# A minibinder against chemotaxis protein CheW

The target was chemotaxis protein CheW from Bacillota.

Target sequence: MGKEHKEKEIQLVVFILNNEEFACNITDVKEVLKMFKVTSLPQSLKFVEGVINLRGEVIPVVDLRKRFNLPEVDYSEQSRIIIVEVGSNQVGLIVDAVTEVLRLPASQVQASPSGIAGDCSQLIEGVGKIEQRLLIILDLEYILSTEEQLALDDITAAGREAAAIKEAEGAQEAGNRK

Starting binder sequence: RREEYERLLRAVRQGKSFEALYRMAVRGGLNLIRLYIAFERARVFLPDSEEERIRYLEEAIRREMQQ

This is the structural model for those sequences.
Amino acid sequence: MGKEHKEKEIQLVVFILNNEEFACNITDVKEVLKMFKVTSLPQSLKFVEGVINLRGEVIPVVDLRKRFNLPEVDYSEQSRIIIVEVGSNQVGLIVDAVTEVLRLPASQVQASPSGIAGDCSQLIEGVGKIEQRLLIILDLEYILSTEEQLALDDITAAGREAAAIKEAEGAQEAGNRK
Amino acid sequence: RREEYERLLRAVRQGKSFEALYRMAVRGGLNLIRLYIAFERARVFLPDSEEERIRYLEEAIRREMQQ
Repeated sequence: MGKEHKEKEIQLVVFILNNEEFACNITDVKEVLKMFKVTSLPQSLKFVEGVINLRGEVIPVVDLRKRFNLPEVDYSEQSRIIIVEVGSNQVGLIVDAVTEVLRLPASQVQASPSGIAGDCSQLIEGVGKIEQRLLIILDLEYILSTEEQLALDDITAAGREAAAIKEAEGAQEAGNRK
Repeated sequence: RREEYERLLRAVRQGKSFEALYRMAVRGGLNLIRLYIAFERARVFLPDSEEERIRYLEEAIRREMQQ
């Protein structure tokens, strides 16, 4: 029997940017990490902080405050990196905090005026009202344009090359010490 | 830009629909995330009072103008 007929539910990862609650579908989220060192690489996108090495995988990292032109602040101990899939890529998203995983009936999602052109109208799937809370629900498919996704591919490739060079140098140094 | 925010502020005072306000913000190239949040809070939490919505939106737009 189950609940599939009445409950087209979505599961959301809730995160904070600039004291506002945002959310994205949990199915897009691979994991949530505490902040750790981001390796900066030359690139043209202002909101790309660099890359991280996650268990041998090189993943580009985007600062969502910068992506959304929100007031910039230093990272805190509450800051998190949300690893998500965008297109065929894994991308890390820096947020102010991650607070909960929430189930929300689809009927409680109010669509935004979708006929209005603009980057924001595609990125925002809608809002959820929970008591006095407003959740801004993002469609991560639109967090990066196709051009921006290609630029991230370049940044990721540069990060992999840098990591490979460092490993080769380390192995050579260990061999020389014998 | 200040001019685009002033146009938006006038439209809010005139009681323009949320759709009109949203379109104006998009066309004016304003910071849509913060304005969108303000518009949605007004729409969702202040549905019964046009004057409260106008006051709220005026304050939100003025905050954006100070950025």

All structures and binding outcomes here were predicted by computation, and none was measured experimentally.

## Helix 3 and the surface around P113

The first mutant combined R23V in binder helix 2 with Y36Q and E40W in helix 3, and it outperformed the starting design in silico. E40 had touched only the target's V127, whereas tryptophan spread across Q110, A111, S112, I124 and V127. Q36 kept the target's I124 but gave up tyrosine's other contacts, including a hydrogen bond to S112, and V23 merely grazed I116. The broad ring plausibly helped, though the replacements were not separated. All three were carried into the template, the best design so far.

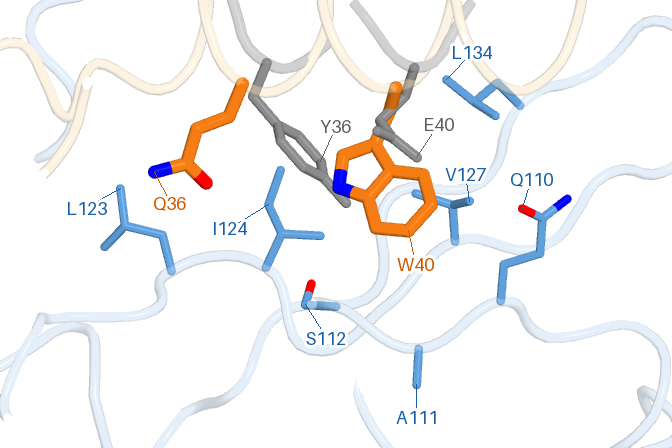
E40W and Y36Q near target Q110, A111, S112, I124 and V127, with old side chains gray, new ones orange and target residues blue. These views use one predicted model apiece and draw its polar contacts as dashes; a bond that most other predictions lack is treated as absent in the text.

Next came F45E in helix 3, which was predicted to diminish binding. Phenylalanine had rested against the target's K129, Q132 and L134, while glutamate only brushed K129 and L134. Neighboring binder V44 gained a backbone hydrogen bond to K129 but lost its packing. Nonpolar bulk seemed to matter more than a charge opposite the lysine's.

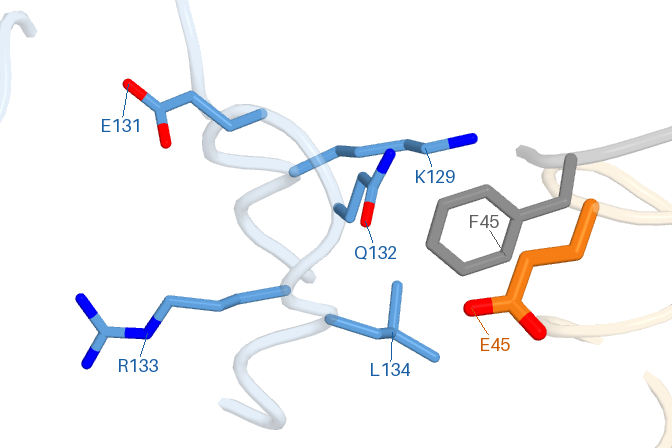
F45E beside target K129, Q132 and L134.

F18I, in helix 2, was predicted to be tolerated, scarcely changing the outcome. The ring had lain against the target's P113, and isoleucine found no lasting partner. That contact appeared dispensable, but with nothing gained, the template kept F18.

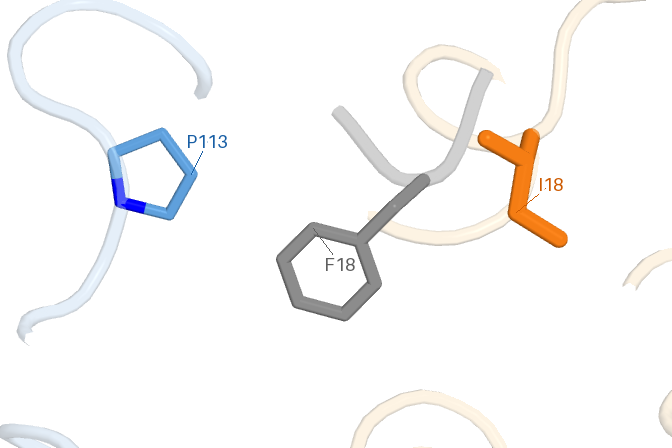
F18I beside target P113.

With W40L, predicted binding was much weaker. Leucine still reached the target's I124 and V127 but lost Q110, A111 and S112. Being hydrophobic was apparently not enough here, since the patch called for the breadth of tryptophan.

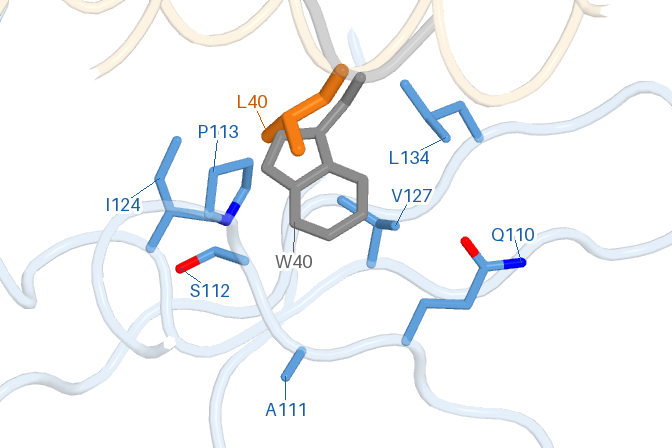
W40L among target Q110, A111, S112, I124 and V127.

The F45S mutant underperformed the template in silico. Serine lost the target's Q132 and hardly reached K129 or L134, and a new backbone hydrogen bond from binder V44 to K129 again failed to compensate. Since serine is neutral, the cost shared with glutamate probably came from removing the ring.

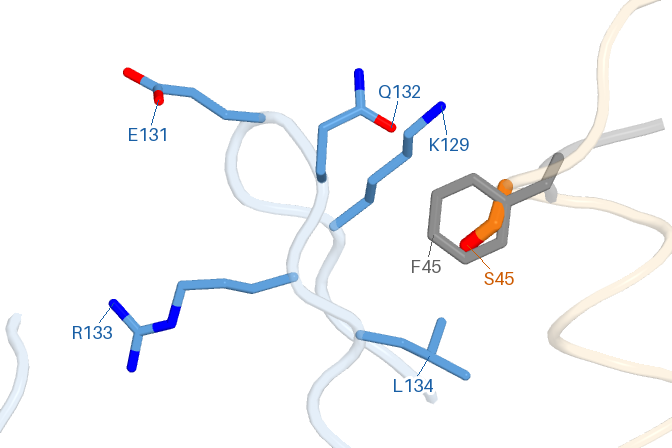
F45S beside target K129, Q132 and L134.

## The arginines of helix 3

R34Y was predicted to be damaging. In the template, arginine hydrogen-bonded to the backbone of the target's N69 and leaned on L70. Tyrosine retained L70 but bonded to the target's N18 instead. The long, flexible arginine may be better placed to donate a hydrogen bond to that loop.

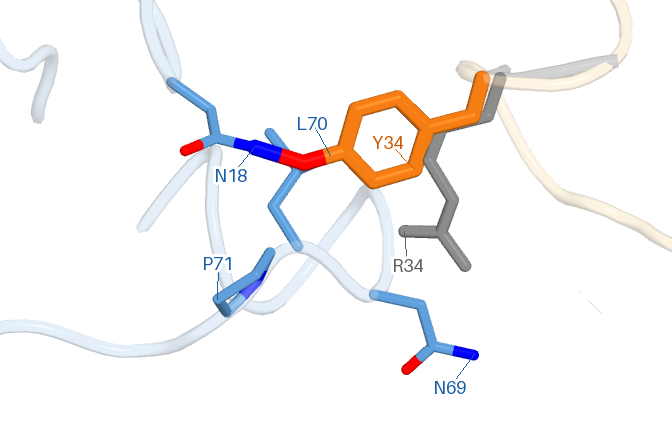
R34Y near target N18, N69 and L70.

A mutant carrying F18R, R41A and R43I underperformed badly in silico, and its position on the target could not be reliably modelled. In the template, F18 had touched the target's P113, R41 had formed a salt bridge with E20 while lying along L134, and R43 had hydrogen-bonded to Q110. Alanine and isoleucine cannot make those polar links, but this mutant alone could not assign the blame.

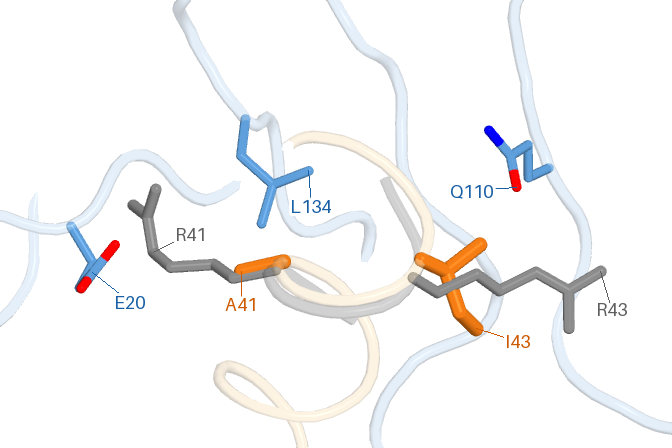
R41A and R43I, laid onto the template's pose, with target E20, Q110 and L134.

## Helix 2 and the loop from P113 to L123

E19R, in helix 2, was predicted to boost binding. Like glutamate, arginine lay against the target's P113, but it added a hydrogen bond to the backbone of S114. Arginine can donate to a backbone carbonyl, as glutamate cannot, which may explain the gain. Elsewhere, binder R27 met the target's C120 and binder L30 met F68 and L123, while binder I33 lost some packing. This mutant became the template.

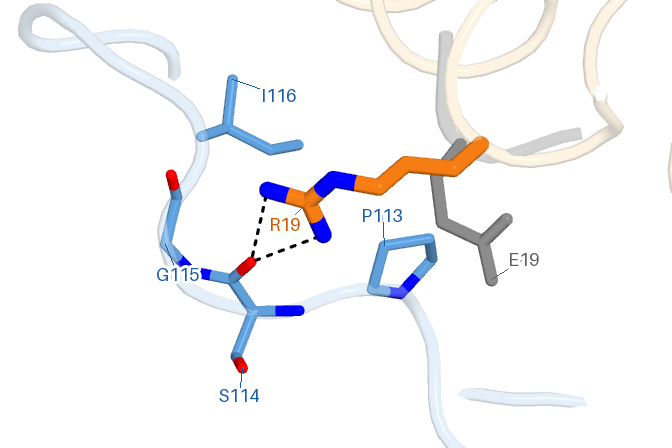
E19R beside target P113 and S114.

Combining the reversion R19E with V26A and W40D was predicted to be severely damaging, and no trustworthy binding arrangement emerged. The replacements removed the donor to the target's S114, shortened a helix 2 valine that skimmed C120, S121 and Q122, and put a small charged group where tryptophan had covered I124 and V127. Given the leucine result, position 40 was a likely contributor.

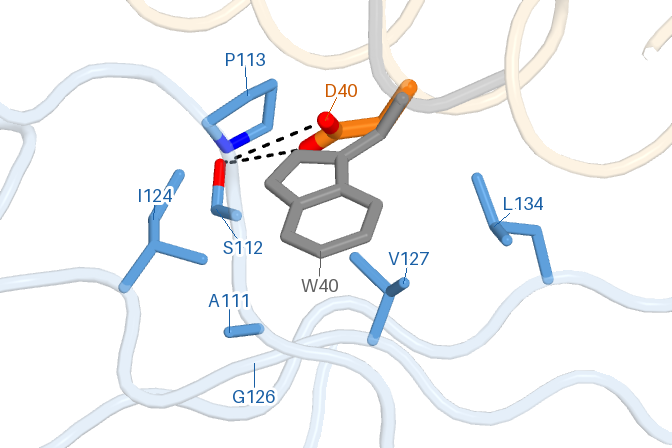
W40D near target A111, S112, I124 and V127.

Predicted binding was weaker with V26I alone. Isoleucine settled against the target's C120, which valine had only skimmed, and binder I33 and Q36 gained contacts. However, binder R27 lost C120, and binder L30 lost F68 and L123. The extra bulk may have shifted how the binder sat against this loop.

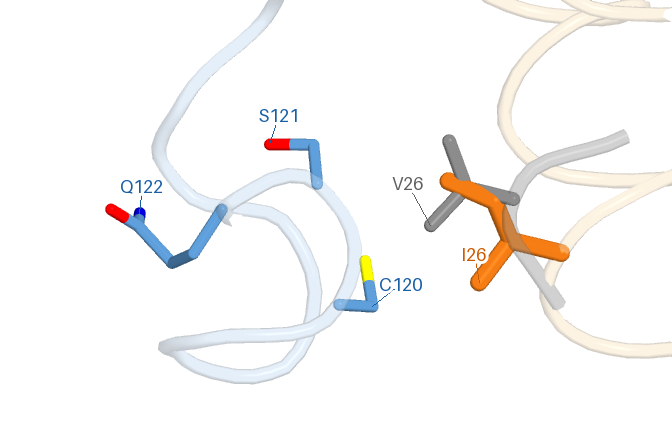
V26I beside target C120, S121 and Q122.

## Along helix 3 and its flanks

R34F was predicted to diminish binding sharply. The ring touched the target's N18, E20 and L70 but could not replace arginine's hydrogen bond to the N69 backbone. In helix 2, binder Y22 gained a hydrogen bond to Q122, but F18 and R19 lost P113, and R19 lost its bond to S114. Both aromatic replacements had thus given up N69, and tyrosine's hydroxyl perhaps softened the loss by finding another partner.

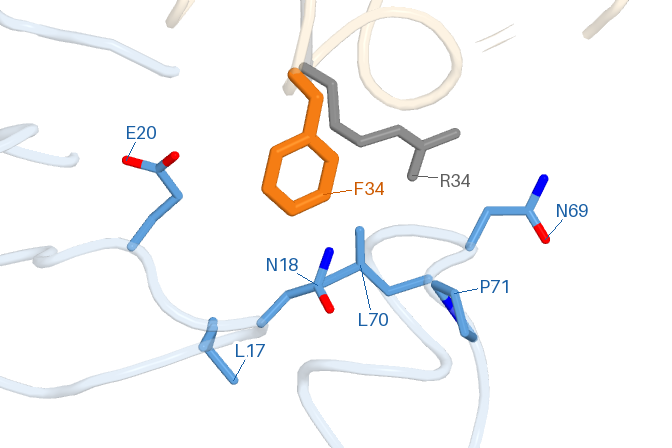
R34F near target N18, E20, N69 and L70.

The R41G mutant underperformed by a wide margin in silico, with no dependable placement on the target. Glycine has no side chain to pair with the target's E20 or to cover L134, and it also tends to destabilize helices. Together with the earlier mutant containing R41A, this suggested that the arginine was an anchor.

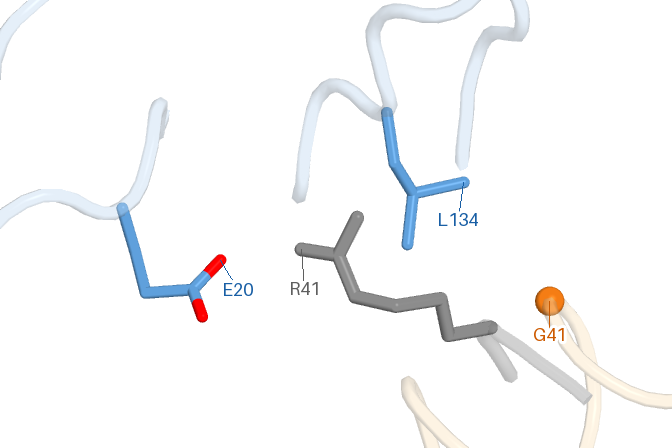
R41G, laid onto the template's pose, with target E20 and L134.

For V26I, G29R and F45E together, predicted binding was far weaker. I26 reached the target's I116 and C120, but binder R27 and L30 lost the same contacts as with V26I alone. Position 29, in a binder loop, made no persistent contact as glycine or arginine, and E45 only grazed the target's K129, Q132 and L134. Two of these replacements had already been unfavorable singly, so the role of G29R stayed unclear.

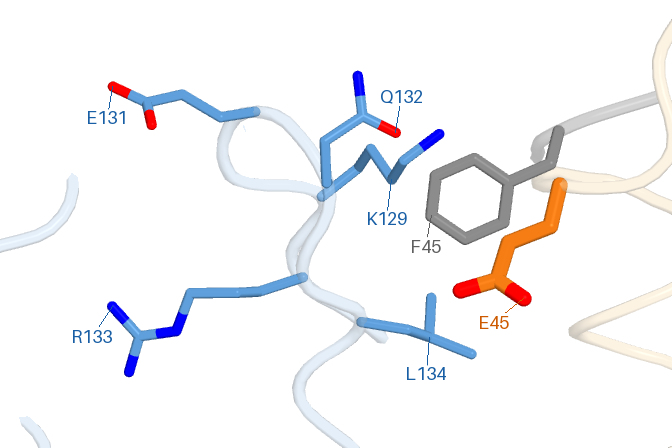
F45E, from the triple mutant, beside target K129, Q132 and L134.

Y22F, Q36L and F45W were jointly predicted to be highly damaging, leaving the complex too uncertain to read. In the template, Y22 had rested on the target's P113, Q36 had brushed I124, and F45 had fitted against K129, Q132 and L134. All three replacements kept or added nonpolar character, which was evidently insufficient, but the contacts did not reveal which was responsible.

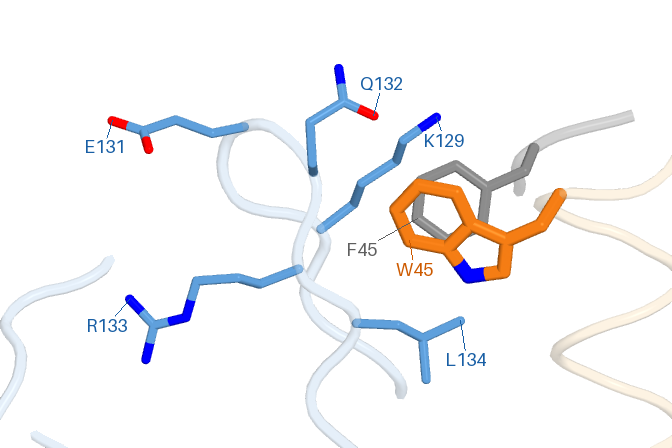
F45W beside target K129, Q132 and L134.

F45E was then tried alone on the template containing R19, where it was predicted to diminish binding greatly. Glutamate again lost the target's Q132 and made only faint contact with K129 and L134. Binder V26 and I33 gained contacts, but R19 lost the target's P113, R27 lost C120 and L30 lost F68. These distant changes may explain why the penalty was larger than before.

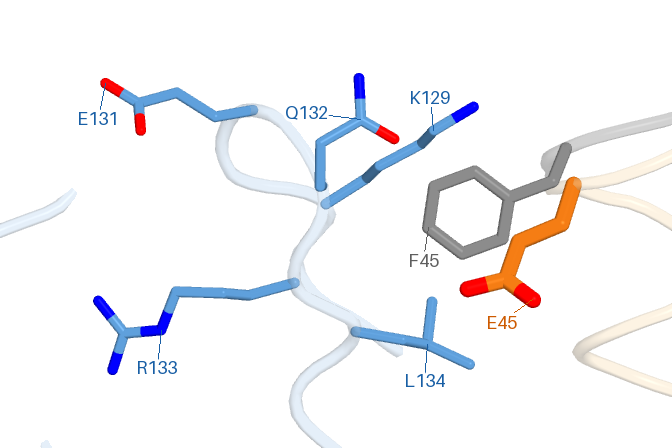
F45E, as a single replacement, beside target K129, Q132 and L134.

With R43I, predicted binding fell steeply. Isoleucine still touched the target's Q110 but could not hydrogen-bond to it as arginine had. Binder W40 gained contact with P113 and G126, while binder F18 and R19 lost P113. The polar link may have helped hold both helices in position.

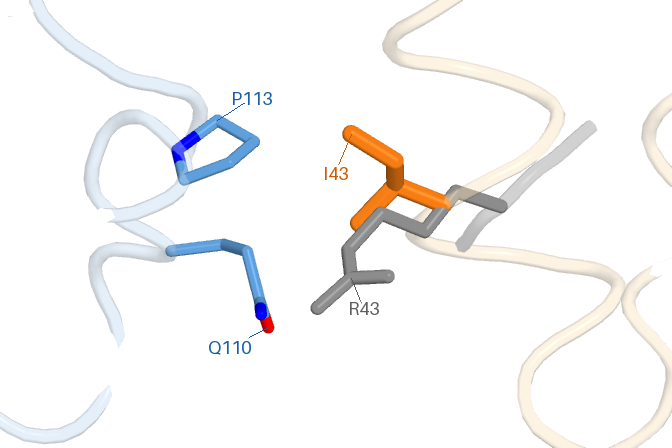
R43I near target Q110 and P113.

## The whole interface

The best design overall carried E19R, R23V, Y36Q and E40W. It far outperformed the starting design in silico, and its interface was modelled with confidence.

Final binder sequence: RREEYERLLRAVRQGKSFRALYVMAVRGGLNLIRLQIAFWRARVFLPDSEEERIRYLEEAIRREMQQ

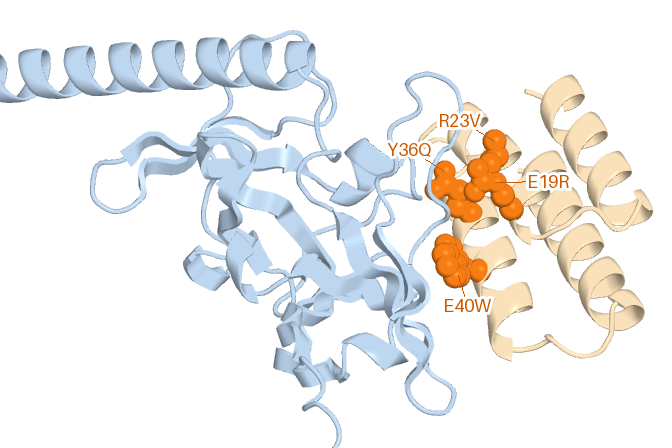
The final complex, with the target pale blue, the binder pale orange and side chains that differ from the start as orange spheres.

The predictions favored a helix 3 that combined broad rings with well-placed arginines. Tryptophan at binder position 40 covered the target from Q110 to S112 along with I124 and V127, and phenylalanine at 45 lay against K129, Q132 and L134. Arginines at 34, 41 and 43 engaged the target's N69 backbone, E20 and Q110, respectively. Binder L30, I33, I37 and V44 supplied further nonpolar contact, though they were never varied.

In helix 2, the predictions favored arginine at 19, reaching the target's S114 backbone, and valine over isoleucine at 26, while position 18 tolerated isoleucine. They argued against shrinking W40, placing serine or glutamate at 45, removing the side chain at 41, or trading the hydrogen bonds of R34 and R43 for aromatic or aliphatic packing.